The target is a SUKH-4 immunity protein from Streptomyces: MLFDITHDGLVSVAPMTPVRVPEATARQYGFTGETLDFLVHVGLPNAPGSSFPFNLPDEFDPQRFWYRAAGTIEGWRIPDGAENFVSIGCFPVNAALIDPETGIIYQHTYATREAIPIHRDISSLTKTITSYLDSIESHRNEDEDEDDDEDADVYYELYYERLRGEVRALKEEIQSVDPLPFAHEYSEWVGLFEELADGIHI

The starting design is an 82-residue minibinder: RLLRRRREYREQAARDVEEALDRGELPELEPPSSKEEAKAAAREFARRKAAAAGGLSPEELELAVSIYFQVYIRAVVRRLMR

This is the structural model for those sequences.
Amino acid sequence: MLFDITHDGLVSVAPMTPVRVPEATARQYGFTGETLDFLVHVGLPNAPGSSFPFNLPDEFDPQRFWYRAAGTIEGWRIPDGAENFVSIGCFPVNAALIDPETGIIYQHTYATREAIPIHRDISSLTKTITSYLDSIESHRNEDEDEDDDEDADVYYELYYERLRGEVRALKEEIQSVDPLPFAHEYSEWVGLFEELADGIHI
Amino acid sequence: RLLRRRREYREQAARDVEEALDRGELPELEPPSSKEEAKAAAREFARRKAAAAGGLSPEELELAVSIYFQVYIRAVVRRLMR
């Protein structure tokens, strides 16, 4: 796994409620090796009740999402073996699937009718989600400490400049380990991180 | 003001974009569509909104264009998924 993530570490990110997959179920879907171990022992990143734009169900149920991904992919540009991809959730508008053979996370991009790789493994997806949530939550607390007075324009200018630098550093940290989240122009992460850097979610 | 309350601006932009899509004032992109076409449409829409509101500084306009582009792409893809 590209990132060292534990179940306890994931639970510590409020309001994270990881969805562990029973081993027999994971094997039935073709998961093996490190991906199997992650799904069984760490779990899928689920943050119910947050306004975070990536969401998973409170149980592992690929059939619940499969028809959205599978039923619309005829004629799409997708990699060999895509018929075996397992639906694991949704970005705000596009489906997220995992190839059980390689562990690569794909985004089914409806606007371009493509399946594009967006994470090398599930640890990269999980790291990106938790880092995004942490950024939102830490900045909401900062806004509570500031007052609206005649110095407010200077305060917000410096605040948003700091925020942009922090988000850039986070993006670079992730990219230094996994280049896929930001490699394709239609990756949901490209837009999501631009929004975060512009301060529109806080 | 845009520099202070960006979240509120984005929420209003989202409503404006949904309304514009419903009225045919913004194109609903169909595959295959280029990111450049979406960016150009969002830029033009953002300029019109800025003019209607009394204008924005060049720095504010670039931020507004970015916000409108992000909101527009999300709206278009969501409509394609329904």

The site combines exposed hydrophobic side chains with acidic ones. Near the binder's N-terminus, R4 forms a salt bridge with target D153, while R6, R7 and R10 in helix 1 lie along the target's tail, I200 to I202. Binder helix 3 runs from target D198, past a salt bridge between its own R74 and target E195, to the target loops bearing V93 and Y110.

All structures and binding effects here are computed estimates, still to be confirmed by experiment. Each candidate makes one replacement in the parent, the best binder so far, and is compared with it.

What does K35R do in binder helix 2? The candidate ranks about level with the parent, so K35 stays. Lysine only grazes target Y186, whereas arginine rests against it. The broad guanidinium group can suit an aromatic neighbor, but the fuller contact brings no predicted gain.

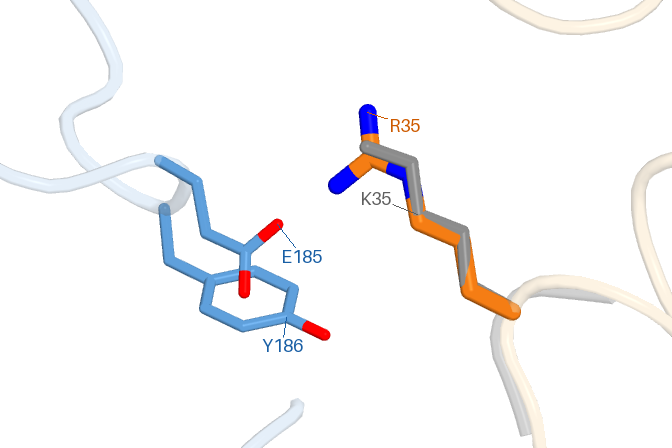
K35R is shown beside target E185 and Y186, with the old side chain gray, the new one orange and target residues blue. Dashes in these pictures mark polar contacts in a single prediction; the discussion ignores those that don't recur across predictions.

How does R6L fare in helix 1? It is strongly disfavored by the calculation. The parent's arginine lies against target Y160 and I200 and hydrogen-bonds to the backbone of target D198. Leucine removes a positive charge near target R164, yet the binder can no longer be placed reliably. Arginine's reach and hydrogen bond probably outweigh that repulsion.

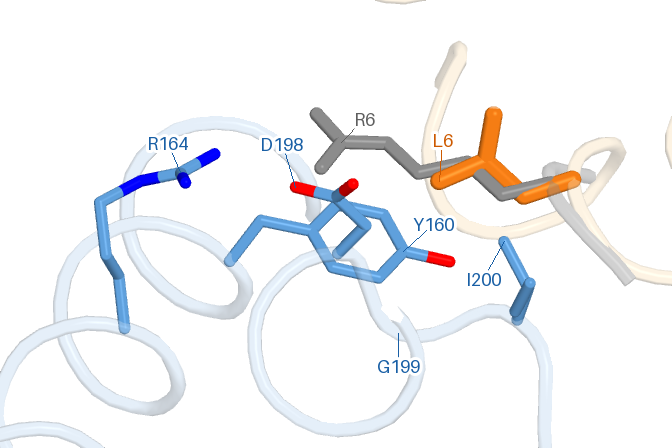
R6L is overlaid on the parent's pose, near target Y160, R164, D198 and I200.

What follows from reversing a charge with R10D? This candidate ranks far worse. Binder R10 contacts target I200 and H201, and with aspartate no dependable pose emerges. A short acidic side chain likely cannot cover that surface and may be repelled by nearby target E195.

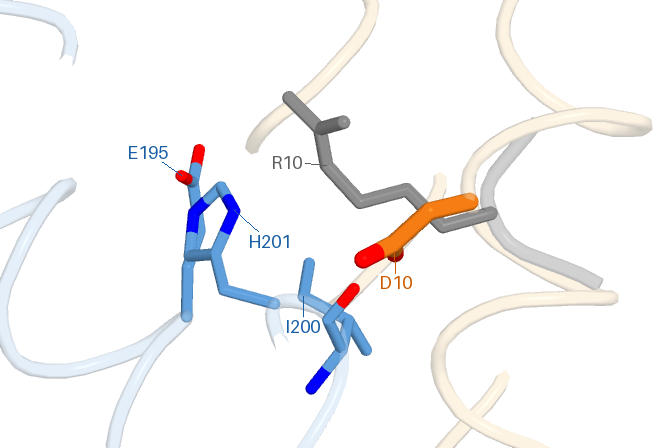
R10D appears on the parent's pose with target E195, I200 and H201.

Does M81R, near the end of helix 3, change the ranking? It comes out far ahead in the prediction and becomes the parent. Methionine leans on target Y110; arginine instead meets target C90 and hydrogen-bonds to the backbone of target F91 and V93. Its polar tip can satisfy loop carbonyls as methionine cannot, which plausibly explains the gain. Elsewhere, binder R7 adds a hydrogen bond to the backbone of target I202.

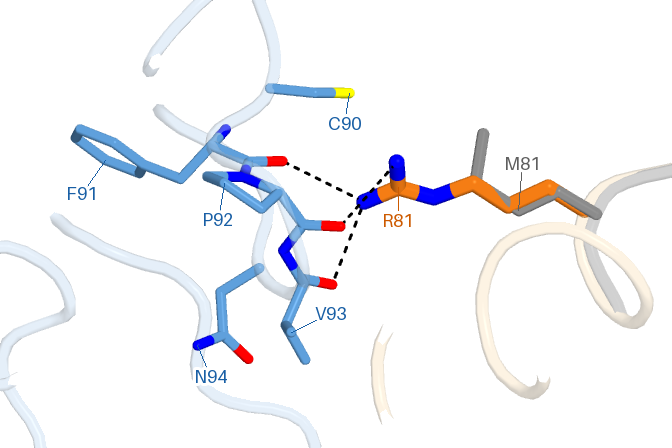
M81R is shown in the new pose beside target C90 through N94.

What happens with R5V, in the binder's opening loop? It ranks much worse. In the parent, R5 touches target E144, hydrogen-bonds to its backbone and forms a salt bridge with target D147. Valine's side chain can make neither polar interaction with this acidic stretch, which may be why the candidate's placement becomes uncertain.

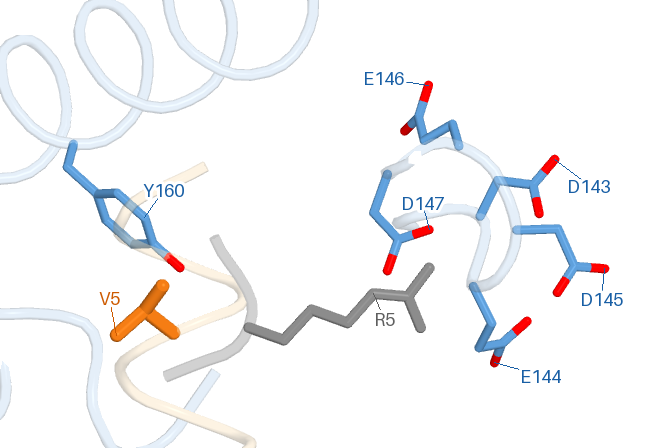
R5V is laid onto the parent's pose near target D143 through D147.

How does R15E, farther along helix 1, compare? The calculation strongly disfavors it and finds no convincing arrangement of the complex. Binder R15 has no consistent target partner, so direct contacts do not explain this. Adding negative charge opposite an acidic target is one possible cause.

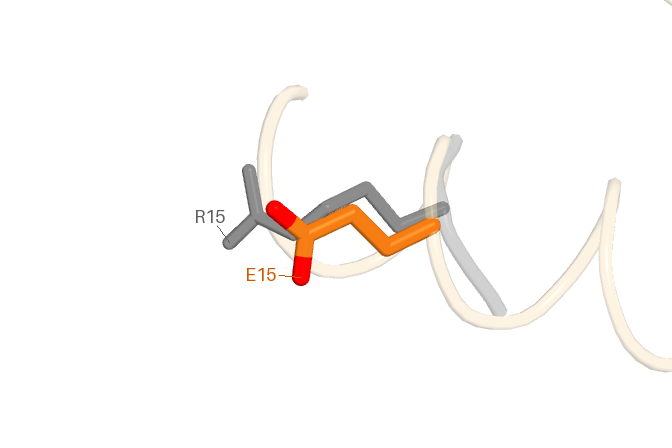
R15E is shown on the parent's pose, with no target residue close enough to draw.

Where does R81L land? It comes out behind in the prediction, and R81 is kept. Leucine settles against target Y110, much as methionine does, giving up the contact with target C90 and the bonds to the target backbone at F91 and V93. With both hydrophobic residues trailing arginine, hydrogen bonding or positive charge seems to matter here.

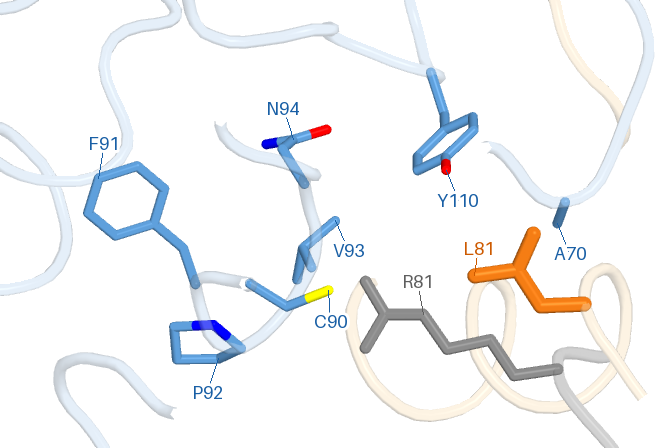
R81L is drawn with target residues including C90, F91, V93 and Y110.

What is the effect of V77I in helix 3? The candidate ranks worse. Valine sits against target V93, and isoleucine keeps that contact while also reaching target Y110. The contacts alone do not account for the decline, though the extra carbon may fit awkwardly between the loops.

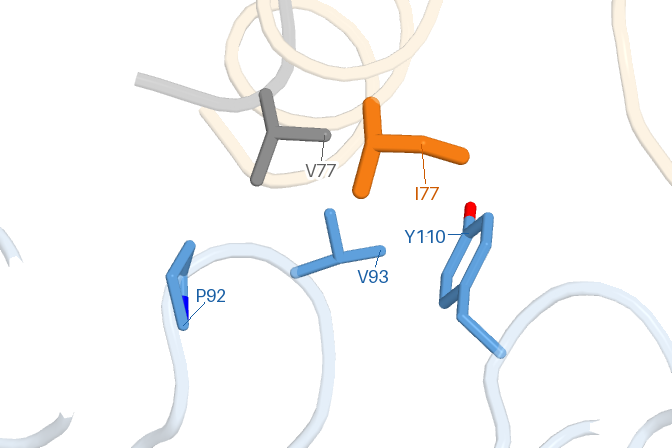
V77I is shown next to target P92, V93 and Y110.

How does the opening loop respond to L3S? The candidate falls far behind in the prediction, with no well-defined pose. Binder L3 only brushes target Y156 and Y160, too little to explain so large an effect. Leucine might shield nonpolar surface or shape the loop in a way that small, polar serine cannot.

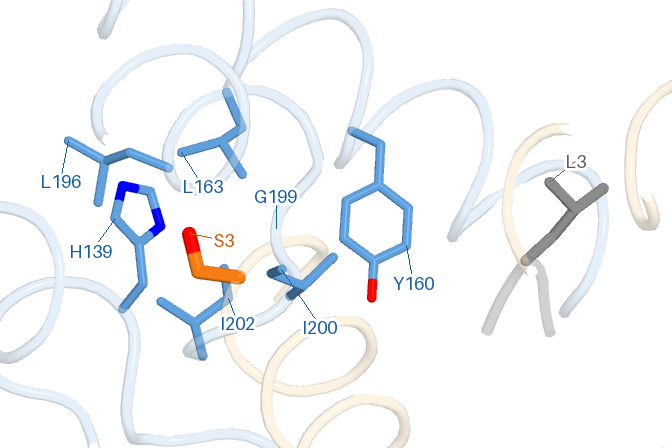
L3S is overlaid on the parent's pose near target Y160, L163, L196 and I200.

What about R7N in helix 1? It is heavily disfavored by the calculation. Arginine lies along target H201 and I202 and hydrogen-bonds to the latter's backbone, while the asparagine candidate cannot be positioned with confidence. Asparagine also donates hydrogen bonds, but may be too short to reach the target's C-terminus, and it lacks the charge.

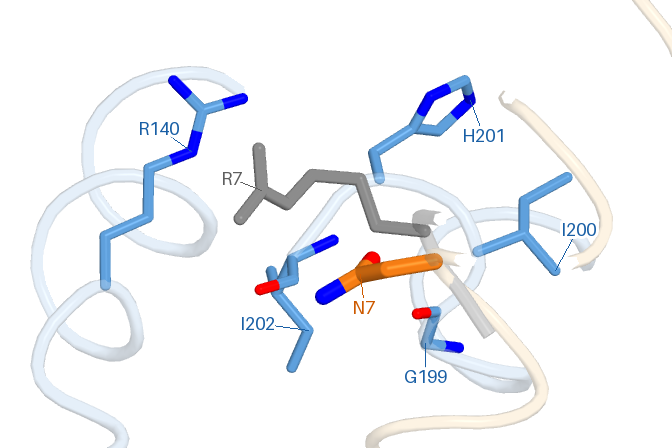
R7N appears on the parent's pose with target R140 and G199 through I202.

What comes of I73F in helix 3? It ranks far worse. Isoleucine makes only glancing contact with target V93, and phenylalanine leaves the binding mode unresolved. The rigid ring may crowd the interface or disturb the binder's own packing, but the contacts do not settle the cause.

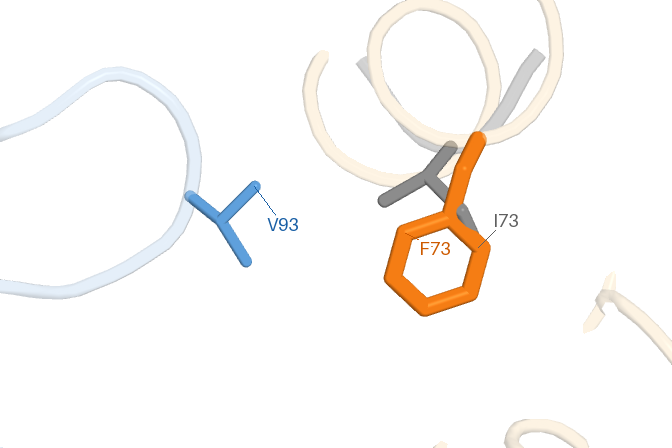
I73F is laid onto the parent's pose beside target V93.

How does S33I, in the loop before helix 2, turn out? It is strongly favored by the calculation and joins M81R in the new parent. Serine has no lasting target contact. Isoleucine nestles against target A111, and its backbone hydrogen-bonds both to the backbone of A111 and to target Y186. The branched side chain may hold the loop in an extended shape suited to this pairing.

The pose also shifts, so the gain may not be purely local. Binder R1 and R10 gain salt bridges with target D153 and E195, respectively, and binder P31 meets target R113. Meanwhile, binder R6 loses its packing against target G199, as does binder R7 against target H201 and I202.

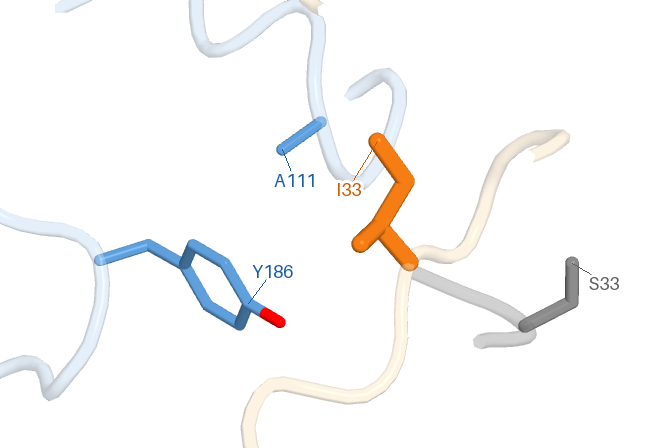
S33I is shown in the new pose with target A111 and Y186.

What does P32Q do next door? The candidate comes out far behind in the prediction. Proline just skims target A111 and T112, and glutamine finds no regular partner. The binder moves, losing the backbone bond from its I33 to target A111, the contact of its P31 with target R113, and the salt bridge from its R10 to target E195. Proline's rigidity probably helps position its neighbors.

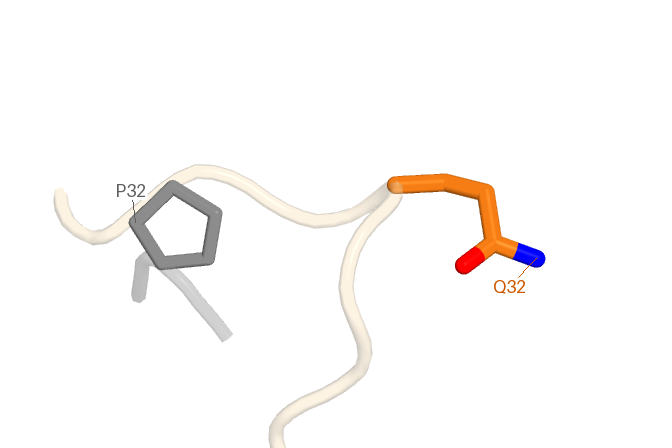
P32Q is shown in the new pose, with no target residue near enough to draw.

How is a ring received in helix 3 with V77Y? This candidate ranks much worse. In the current parent, valine contacts target V93 and Y110; tyrosine trades Y110 for target A111. Binder R6 and R7 regain contact with target G199 and I202, but binder R10 loses its salt bridge to target E195 and binder Q70 leaves target G191. Together with V77I, this suggests little room for anything larger than valine.

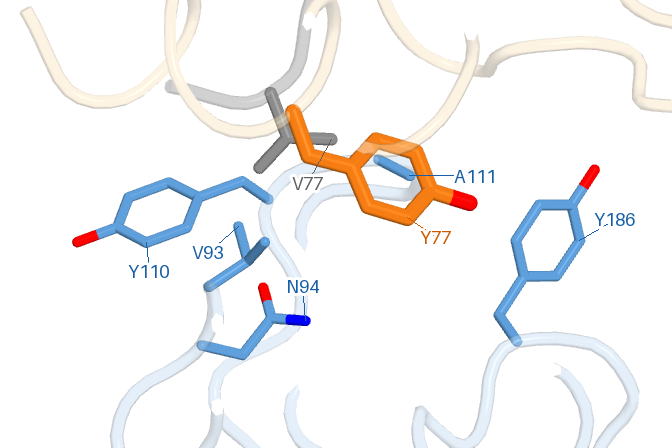
V77Y is drawn among target V93, N94, Y110, A111 and Y186.

What results from I33Y in the binder's loop? It is strongly disfavored by the calculation, so I33 remains. Tyrosine preserves the packing and backbone pairing with target A111 but loses the hydrogen bond to target Y186. Binder R7 picks up target H201 and I202, and binder P31 picks up target Y110, while the polar links from binder R10 to target E195 and binder Q70 to target E194 disappear. The larger ring appears to seat the binder less well.

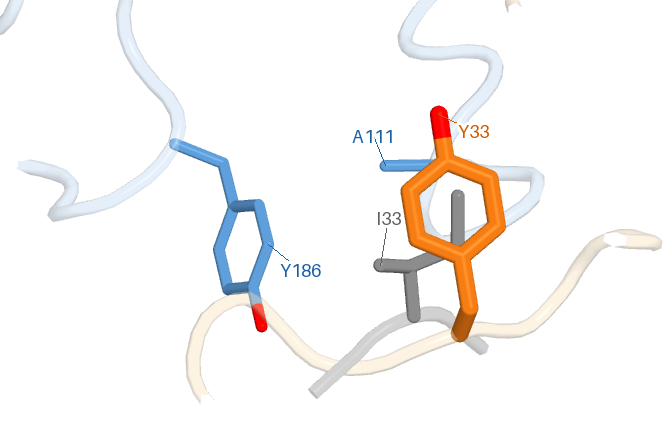
I33Y is shown beside target A111 and Y186.

The best design overall, M81R+S33I, ranks far better than the start and has a confidently predicted interface: RLLRRRREYREQAARDVEEALDRGELPELEPPISKEEAKAAAREFARRKAAAAGGLSPEELELAVSIYFQVYIRAVVRRLRR

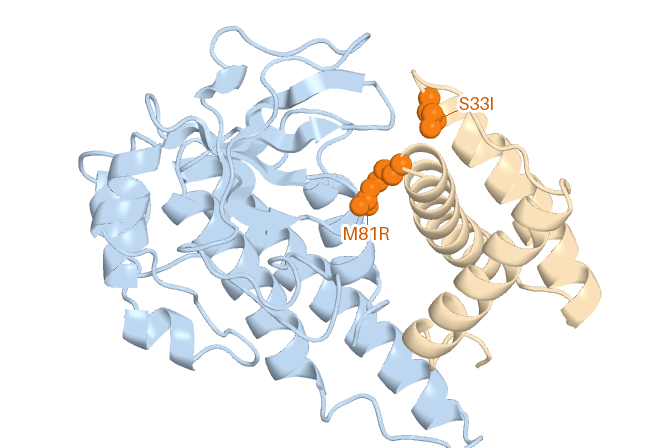
The final complex shows the target in pale blue and the binder in pale orange, with the M81R+S33I side chains as orange spheres.

Against this target, the predictions favor an arginine-rich N-terminal region. Binder R1 and R4 pair with target D153, R10 pairs with target E195, and R6 combines nonpolar contact with a bond to the target backbone. In binder helix 3, I67 covers target I200, Q70 and R74 engage target E194 and E195, and compact V77 fits against target V93 and Y110. Position 81 does best with arginine, which in the final design bonds to the backbone of target V93 and rests on target Y110. In the binder's middle loop, rigid P32 and branched, hydrophobic I33 appear to support backbone pairing with target A111.

The predictions argue against exchanging binder R5, R6 or R7 for shorter neutral residues, making position 10 or 15 acidic, enlarging V77, or placing aromatic rings at 33 or 73. They also favor keeping binder L3 and P32, even though both make only light contact with the target.